Antibody Fv variants against a DUF982 domain-containing protein

The target is a DUF982 domain-containing protein from Rhizobiaceae.

Target sequence: MAEIRKWARPISFVSPLTGDYRTIESASDAIAVLRGAGWPVQAGKQLREARKICVEVIDGKRPPAEARRAFIAAAVEAHVFVKEK

Starting Fv, numbered sequentially along each chain: VH: QVQLVQSGAEVKKPGASVKVSCKASGYTFTSYIMHWVRQAPGQGLEWMGRINPFNGDAKYAPRLQDRVTMTRDTSTSTVYMELSSLRSEDTAVYYCARSKDFVFDYWGQGTTVTVSS VL: DVVMTQSPLSLPVTLGQPASISCKSSQSLLYSDGKYYLNWFQQRPGQSPRRLIYWASKRASGVPDRFSGSGSGTDFTLKISRVEAEDVGVYYCMQILQSPFTFGQGTRLEIK

A model of the two together, with the target as the first chain:
């Protein structure tokens, strides 16, 4: 079970697909969301960077906290509401 | 001890409006989405819409969009659903239900609204 | 709108026997995250609906293990392995992939 590296503080965002809060706590959770067709901005700089960082975290190349911050930046770019706590 | 407690039964005439309340307790009010679902007598369930209590953002079912308004009061942890231009087919039990991560885990007790001439 | 179709609409069952309820959607409920956006609810006589199964197959907290959900794509099934008297009520599937969220018509489970 060491394959999933959770970041310390989960984040919640309003899913652009359903309008419900969705809780994510790992780069694996985040990449599944960021690759979804329902993500509002499909060609954003922050989206591209977040996907890259999430993959690198999954591969053990970066700490999980970097994927958390990168997801938030992509959400801001896409006007997706994030509640960090 | 999460609770969603709704306002009491209403009897209305066609063309009037009704405002149903749902008071939340036992959890962080702004961390869950609140939905409204209604059930006409002897019928199934119909989703009416939802509100995010954190920022007040609401989304409504298209069939009801021009007649329904959802609001909230964070100081009393209460959401409201107002339905205008009432018709006899709006006679139903109205439920609030909270959700997070696609789980609708707690429902209010229901509020009966009767529309009769 | 995604149309949800349940069958049967009325399900008389002998106590202790299994029950199976079908729910079909007019379009796939699978999203790119690998999850099926399909929930099941139970409504006992005179009560509010209550959570039963979420994401097609996950039992909600407090739900007995005789309840199980399965299926994929557009075809989903709720099973009760041994029906008990307290299981009487109406069962609804609900899709939560696409707004407006929609319910099946309900299946009334009765003891015969």

All structures and binding outcomes here are computer predictions, not measurements.

The first candidate combines heavy-chain Ser99Tyr with light-chain Tyr31Phe, and its predicted binding is greatly impaired. In the starting baseline, Ser99 hydrogen-bonds to target Asp20, while Tyr31 rests against target Leu17 and bonds to the backbone of target Gly38. The variant has no reliable bound structure. Added bulk at the first site or the missing hydroxyl at the second could be responsible.

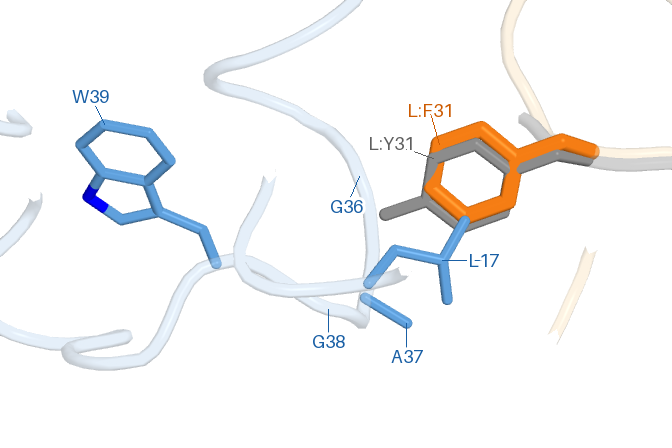
Light-chain Tyr31Phe is overlaid on the baseline pose, with the old side chain gray, the new one orange and target residues, including Leu17 and Gly38, blue. Here and below, any dashes link polar atoms that lie close in one sampled model; the text goes by what most predictions agree on, which may be fewer bonds.

Heavy-chain Asn52Trp seems to hurt predicted binding badly. Asn52, in CDR-H2, lies against target Tyr21 and hydrogen-bonds to it. The variant cannot be placed with confidence, but a large indole probably cannot reproduce the small amide's bonding geometry.

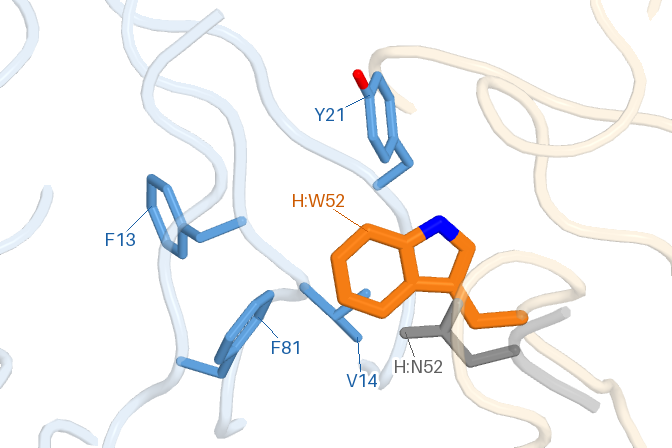
Heavy-chain Asn52Trp is shown with target Val14, Tyr21 and Phe81.

Heavy-chain Asn52Ser with heavy-chain Asp101Glu appears to impair modelled binding severely. Asp101, in CDR-H3, pairs backbone to backbone with target Tyr21 and hydrogen-bonds to target Thr23. No dependable complex emerges. Shortening one side chain and lengthening the other may each misplace a polar group.

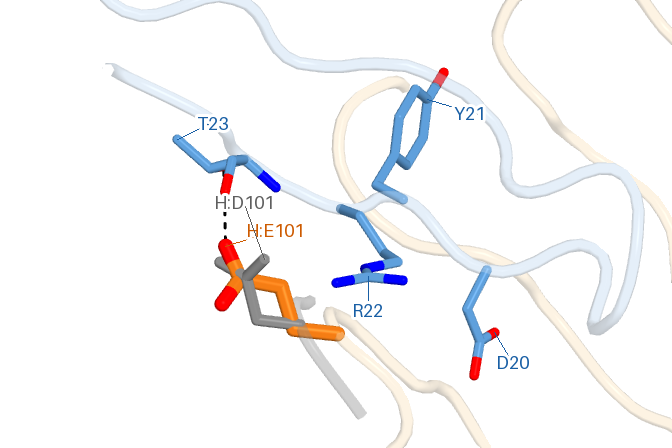
Heavy-chain Asp101Glu is shown with target Asp20 through Thr23.

With light-chain Ser99Pro, predicted association with the target improves. This CDR-L3 serine has no consistent target contact, whereas proline sits against target Thr18, which light-chain Tyr37 ceases to touch. The ring adds nonpolar surface and may also steady the loop. This candidate becomes the baseline.

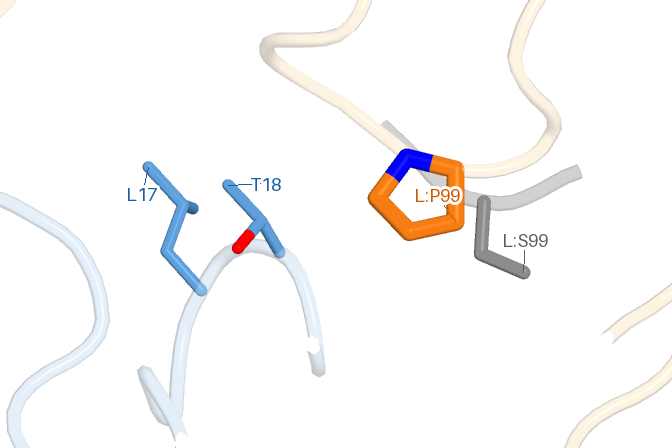
Light-chain Ser99Pro is shown with target Leu17 and Thr18.

The candidate carrying heavy-chain Ser31Asp and light-chain Ile96Thr is improved in predicted binding. In CDR-H1, a hydrogen bond to target Lys83 becomes a salt bridge, while light-chain residue 96 only grazes target Thr18 in either form. Elsewhere, heavy-chain Phe102 gains contact with target Ser15, and light-chain Tyr31 and Leu97 leave target Leu17. The charge pair is a plausible cause, though neither mutation is tested alone. Both join the baseline.

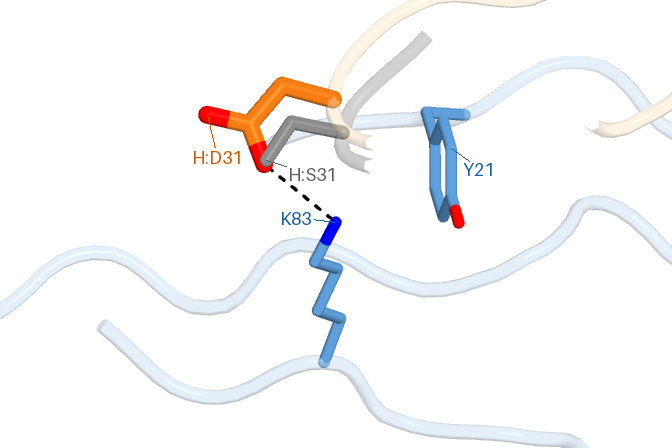
Heavy-chain Ser31Asp is shown with target Tyr21 and Lys83.

Pairing heavy-chain Asp31Ile with light-chain Pro99Tyr is predicted to hurt binding sharply. Isoleucine cannot keep the salt bridge to target Lys83, and tyrosine may be too large for the spot where proline meets target Leu17 and Thr18. Without a trustworthy bound structure, both explanations remain inferences.

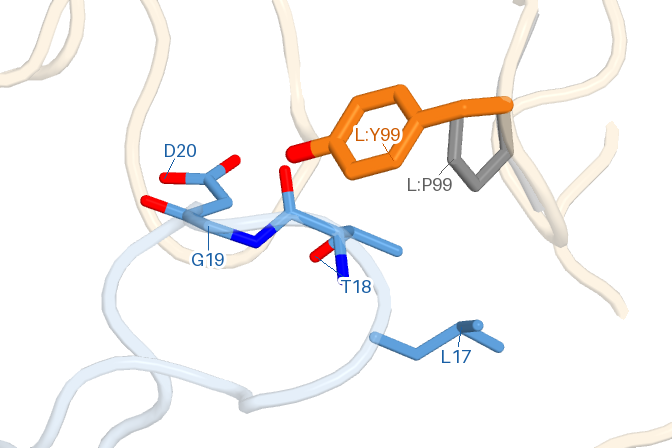
Light-chain Pro99Tyr is overlaid on the baseline pose beside target Leu17 through Asp20.

Heavy-chain Ile33Thr and Asn52Phe together appear to weaken computed binding greatly. Ile33 lies against target Asp20 and Tyr21, and Asn52 bonds to that same tyrosine. The variant's placement is uncertain, but threonine offers less nonpolar surface and phenylalanine lacks the amide. The results so far are consistent with a specific need for asparagine at heavy-chain position 52.

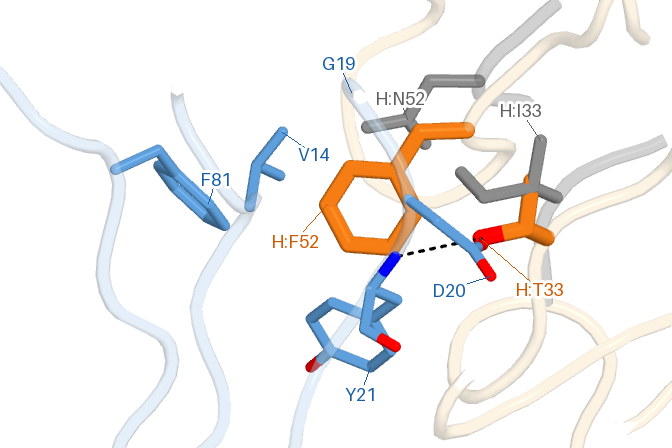
Heavy-chain Ile33Thr and Asn52Phe are shown with target Asp20, Tyr21 and Phe81.

With heavy-chain Asp31Asn and light-chain Ser32Ile, modelled association deteriorates steeply. Asparagine removes the charge facing target Lys83. Isoleucine removes the hydroxyl of a CDR-L1 serine that touches target Ala32, in a helix, and bonds to its backbone. No reliable complex is found, and either loss could matter.

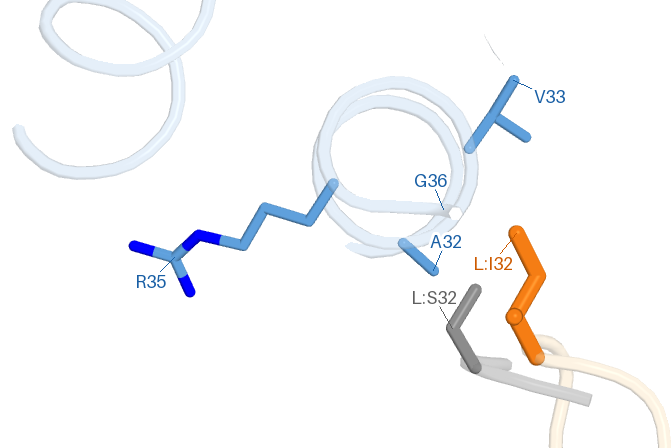
Light-chain Ser32Ile is shown with target Ala32, Val33, Arg35 and Gly36.

For heavy-chain Arg50Asn with light-chain Phe101Leu, predicted binding is improved. Asn50 keeps the hydrogen bond to the backbone of target Thr18 but no longer leans on target Gly19. Light-chain Leu101 and Pro99 lose contact with Thr18, and heavy-chain Asn52 packs less against target Tyr21. Meanwhile, heavy-chain Lys59 settles against target Thr18 and Gly19 and bonds to the backbone of target Pro16. The smaller side chains may give it room to reach this loop. Both mutations enter the baseline.

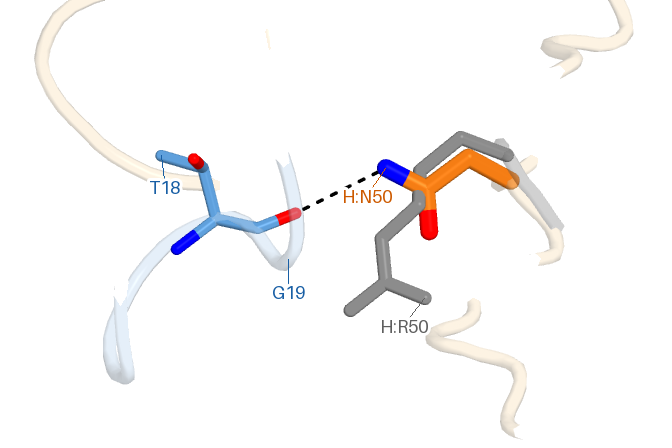
Heavy-chain Arg50Asn is shown with target Thr18 and Gly19.

Heavy-chain Phe102Gly seems to hurt predicted binding severely. This CDR-H3 phenylalanine nestles among target Ser15, Thr18, Asp20 and Arg22. Glycine retains the backbone hydrogen bond to Asp20 but none of the packing, which suggests that the side chain supplies much of this position's value.

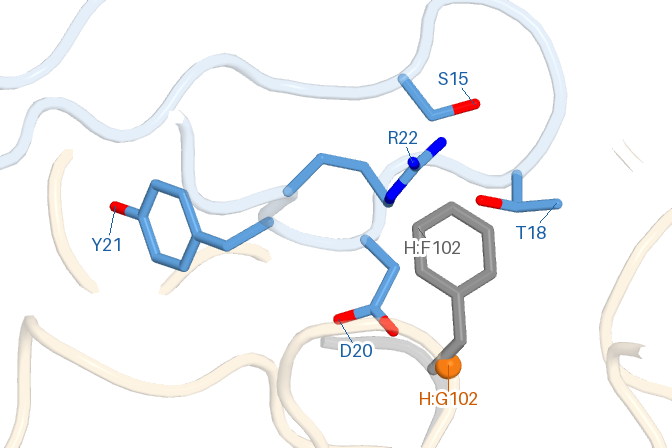
Heavy-chain Phe102Gly is shown with target Ser15, Thr18, Asp20 and Arg22.

Heavy-chain Ile33Met appears to impair modelled binding greatly. Methionine keeps isoleucine's contacts with target Asp20 and Tyr21 and also reaches target Val14. However, heavy-chain Asn50 shifts its bond from target Thr18 to Gly19, and heavy-chain Lys59 loses target Pro16 and Thr18. The longer side chain may disturb the neighboring fit, though the mixed gains and losses do not clearly explain so large a drop.

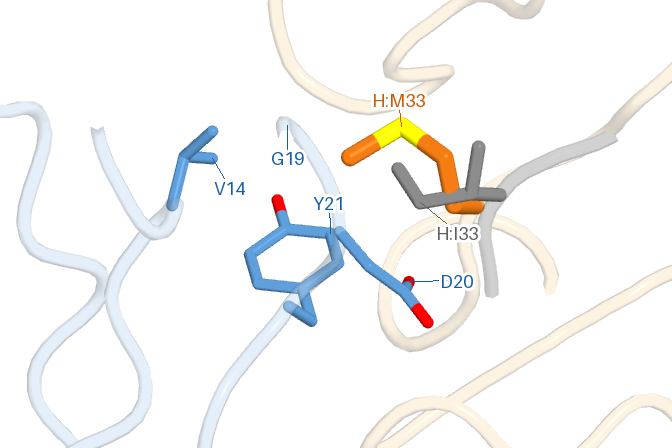
Heavy-chain Ile33Met is shown with target Val14, Gly19, Asp20 and Tyr21.

With light-chain Tyr31Glu and Asp33Leu, predicted association deteriorates sharply. In the baseline, Tyr31 lies against target Arg22 and Gly36, and Asp33 forms a salt bridge with Arg22. Now Glu31 takes over the bridge, and Leu33 meets target Ile24, Asp29 and Val33. Light-chain Ser32 switches its hydrogen bond from target Ala32 to Arg22, while light-chain Tyr37 loses its bond to Arg22. Apparently the arrangement around this arginine matters beyond simple charge pairing.

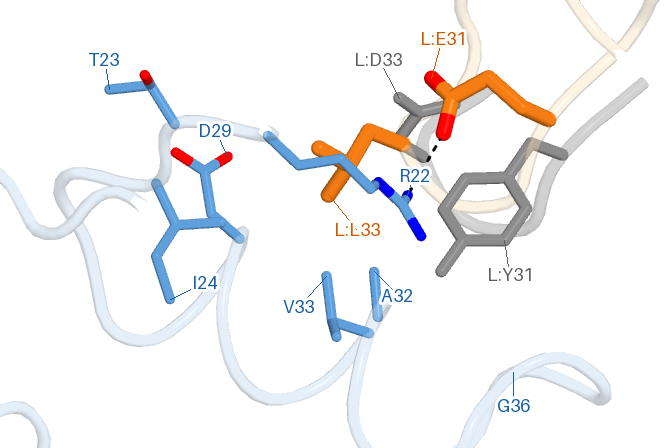
Light-chain Tyr31Glu and Asp33Leu are shown with target Arg22, Ile24, Asp29 and Val33.

The heavy-chain Ser99Glu candidate is heavily impaired in computed binding. Serine hydrogen-bonds to target Asp20, whereas glutamate would bring a like charge toward it. As in the candidate with tyrosine here, no convincing complex results, suggesting that the site suits a small, neutral hydrogen-bond donor.

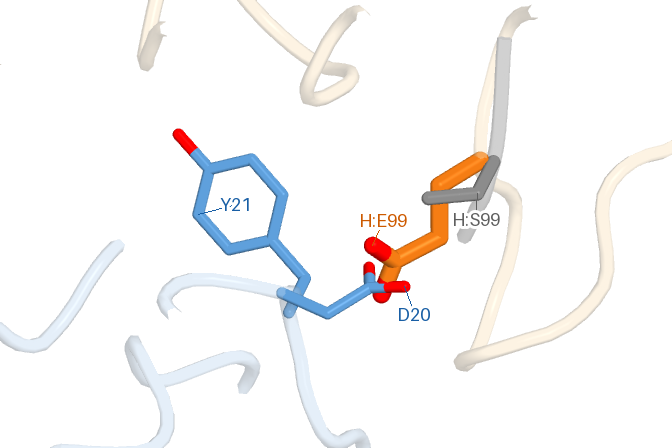
Heavy-chain Ser99Glu is overlaid on the baseline pose beside target Asp20 and Tyr21.

Combining heavy-chain Asp101Asn and Phe102His is expected to hurt binding. Asn101 preserves the hydrogen bonds to target Tyr21 and Thr23. His102 keeps most of the ring's packing and adds bonds to target Thr18 and Tyr21, but loses target Ser15. The salt bridge from light-chain Asp33 to target Arg22 also disappears. The added polar contacts seem not to repay these losses.

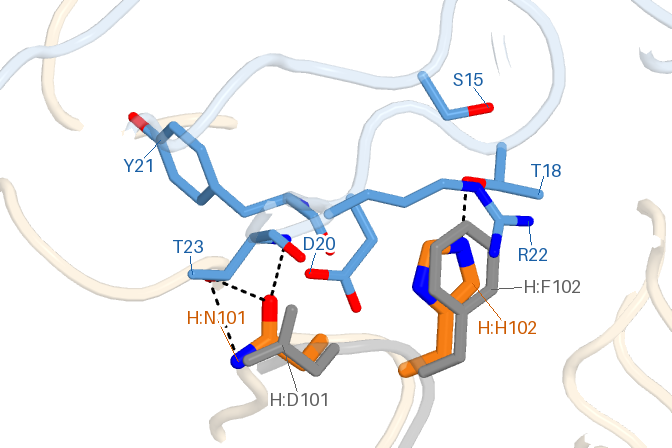
Heavy-chain Asp101Asn and Phe102His are shown with target Ser15, Thr18 and Asp20 through Thr23.

Heavy-chain Phe102Ser appears to impair predicted binding. Like glycine, serine keeps the backbone bond to target Asp20 and gives up the ring's packing, again pointing to a role for phenylalanine's nonpolar bulk. The contacts leave unclear why the penalty is milder than with glycine.

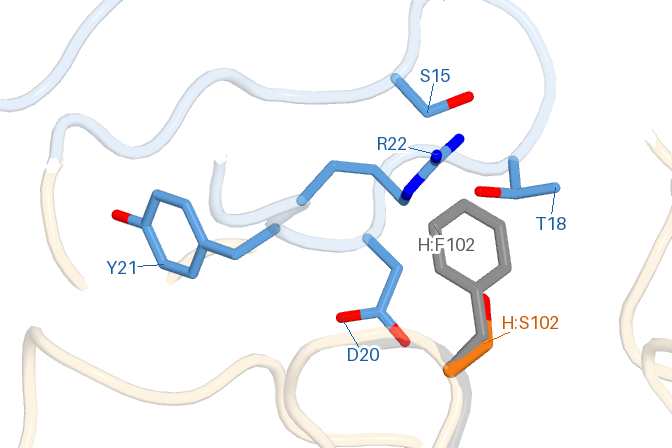
Heavy-chain Phe102Ser is shown with target Ser15, Thr18, Asp20 and Arg22.

With light-chain Tyr37Ala, modelled association deteriorates greatly. Tyrosine hydrogen-bonds to target Arg22, while alanine makes no lasting contact. Although some contacts form elsewhere, heavy-chain Phe102 loses its packing against target Ser15, Thr18 and Asp20, so the tyrosine may also help seat that ring.

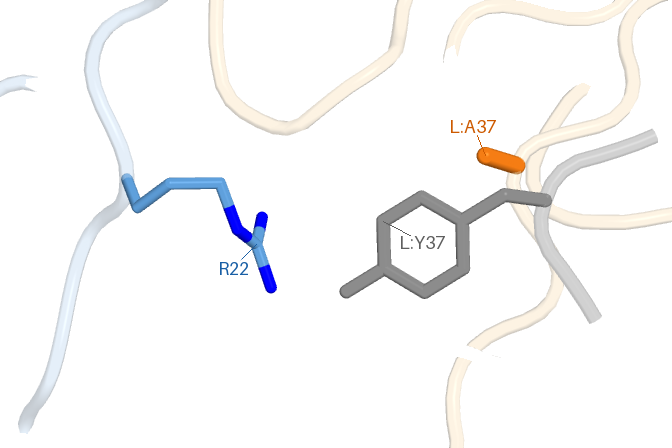
Light-chain Tyr37Ala is shown with target Arg22.

The best design overall carries heavy-chain Ser31Asp and Arg50Asn with light-chain Ile96Thr, Ser99Pro and Phe101Leu. Its predicted binding is far better than that of the starting Fv, and its interface is modelled with moderate confidence.

Final sequence: VH: QVQLVQSGAEVKKPGASVKVSCKASGYTFTDYIMHWVRQAPGQGLEWMGNINPFNGDAKYAPRLQDRVTMTRDTSTSTVYMELSSLRSEDTAVYYCARSKDFVFDYWGQGTTVTVSS VL: DVVMTQSPLSLPVTLGQPASISCKSSQSLLYSDGKYYLNWFQQRPGQSPRRLIYWASKRASGVPDRFSGSGSGTDFTLKISRVEAEDVGVYYCMQTLQPPLTFGQGTRLEIK

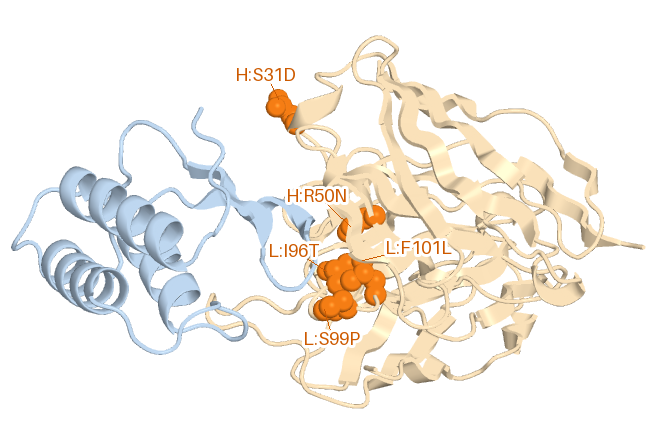
The whole final complex is shown with the target pale blue, the binder pale orange and side chains that differ from the start as orange spheres.

The predictions favor a binder built around the target strand from Asp20 to Thr23. On the heavy chain, that means a nonpolar aromatic ring at 102, branched isoleucine at 33, and compact hydrogen-bonding residues in Asn52, Ser99 and Asp101. On the light chain, Tyr31, Asp33 and Tyr37 surround target Arg22 with packing, charge and a hydrogen bond, while small, polar Ser32 meets the nearby helix.

At the edges, the predictions favor an acid at heavy-chain 31 facing target Lys83, and proline at light-chain 99 by the target's Pro16 to Thr18 loop, along with smaller residues at heavy-chain 50 and light-chain 101. Of these edge preferences, only the proline is tested alone. The changes to avoid are bulk at heavy-chain 52 or 99, a longer side chain at heavy-chain 33, loss of the rings at heavy-chain 102 or light-chain 37, and rearrangement of the group around target Arg22, even when new contacts appear in exchange.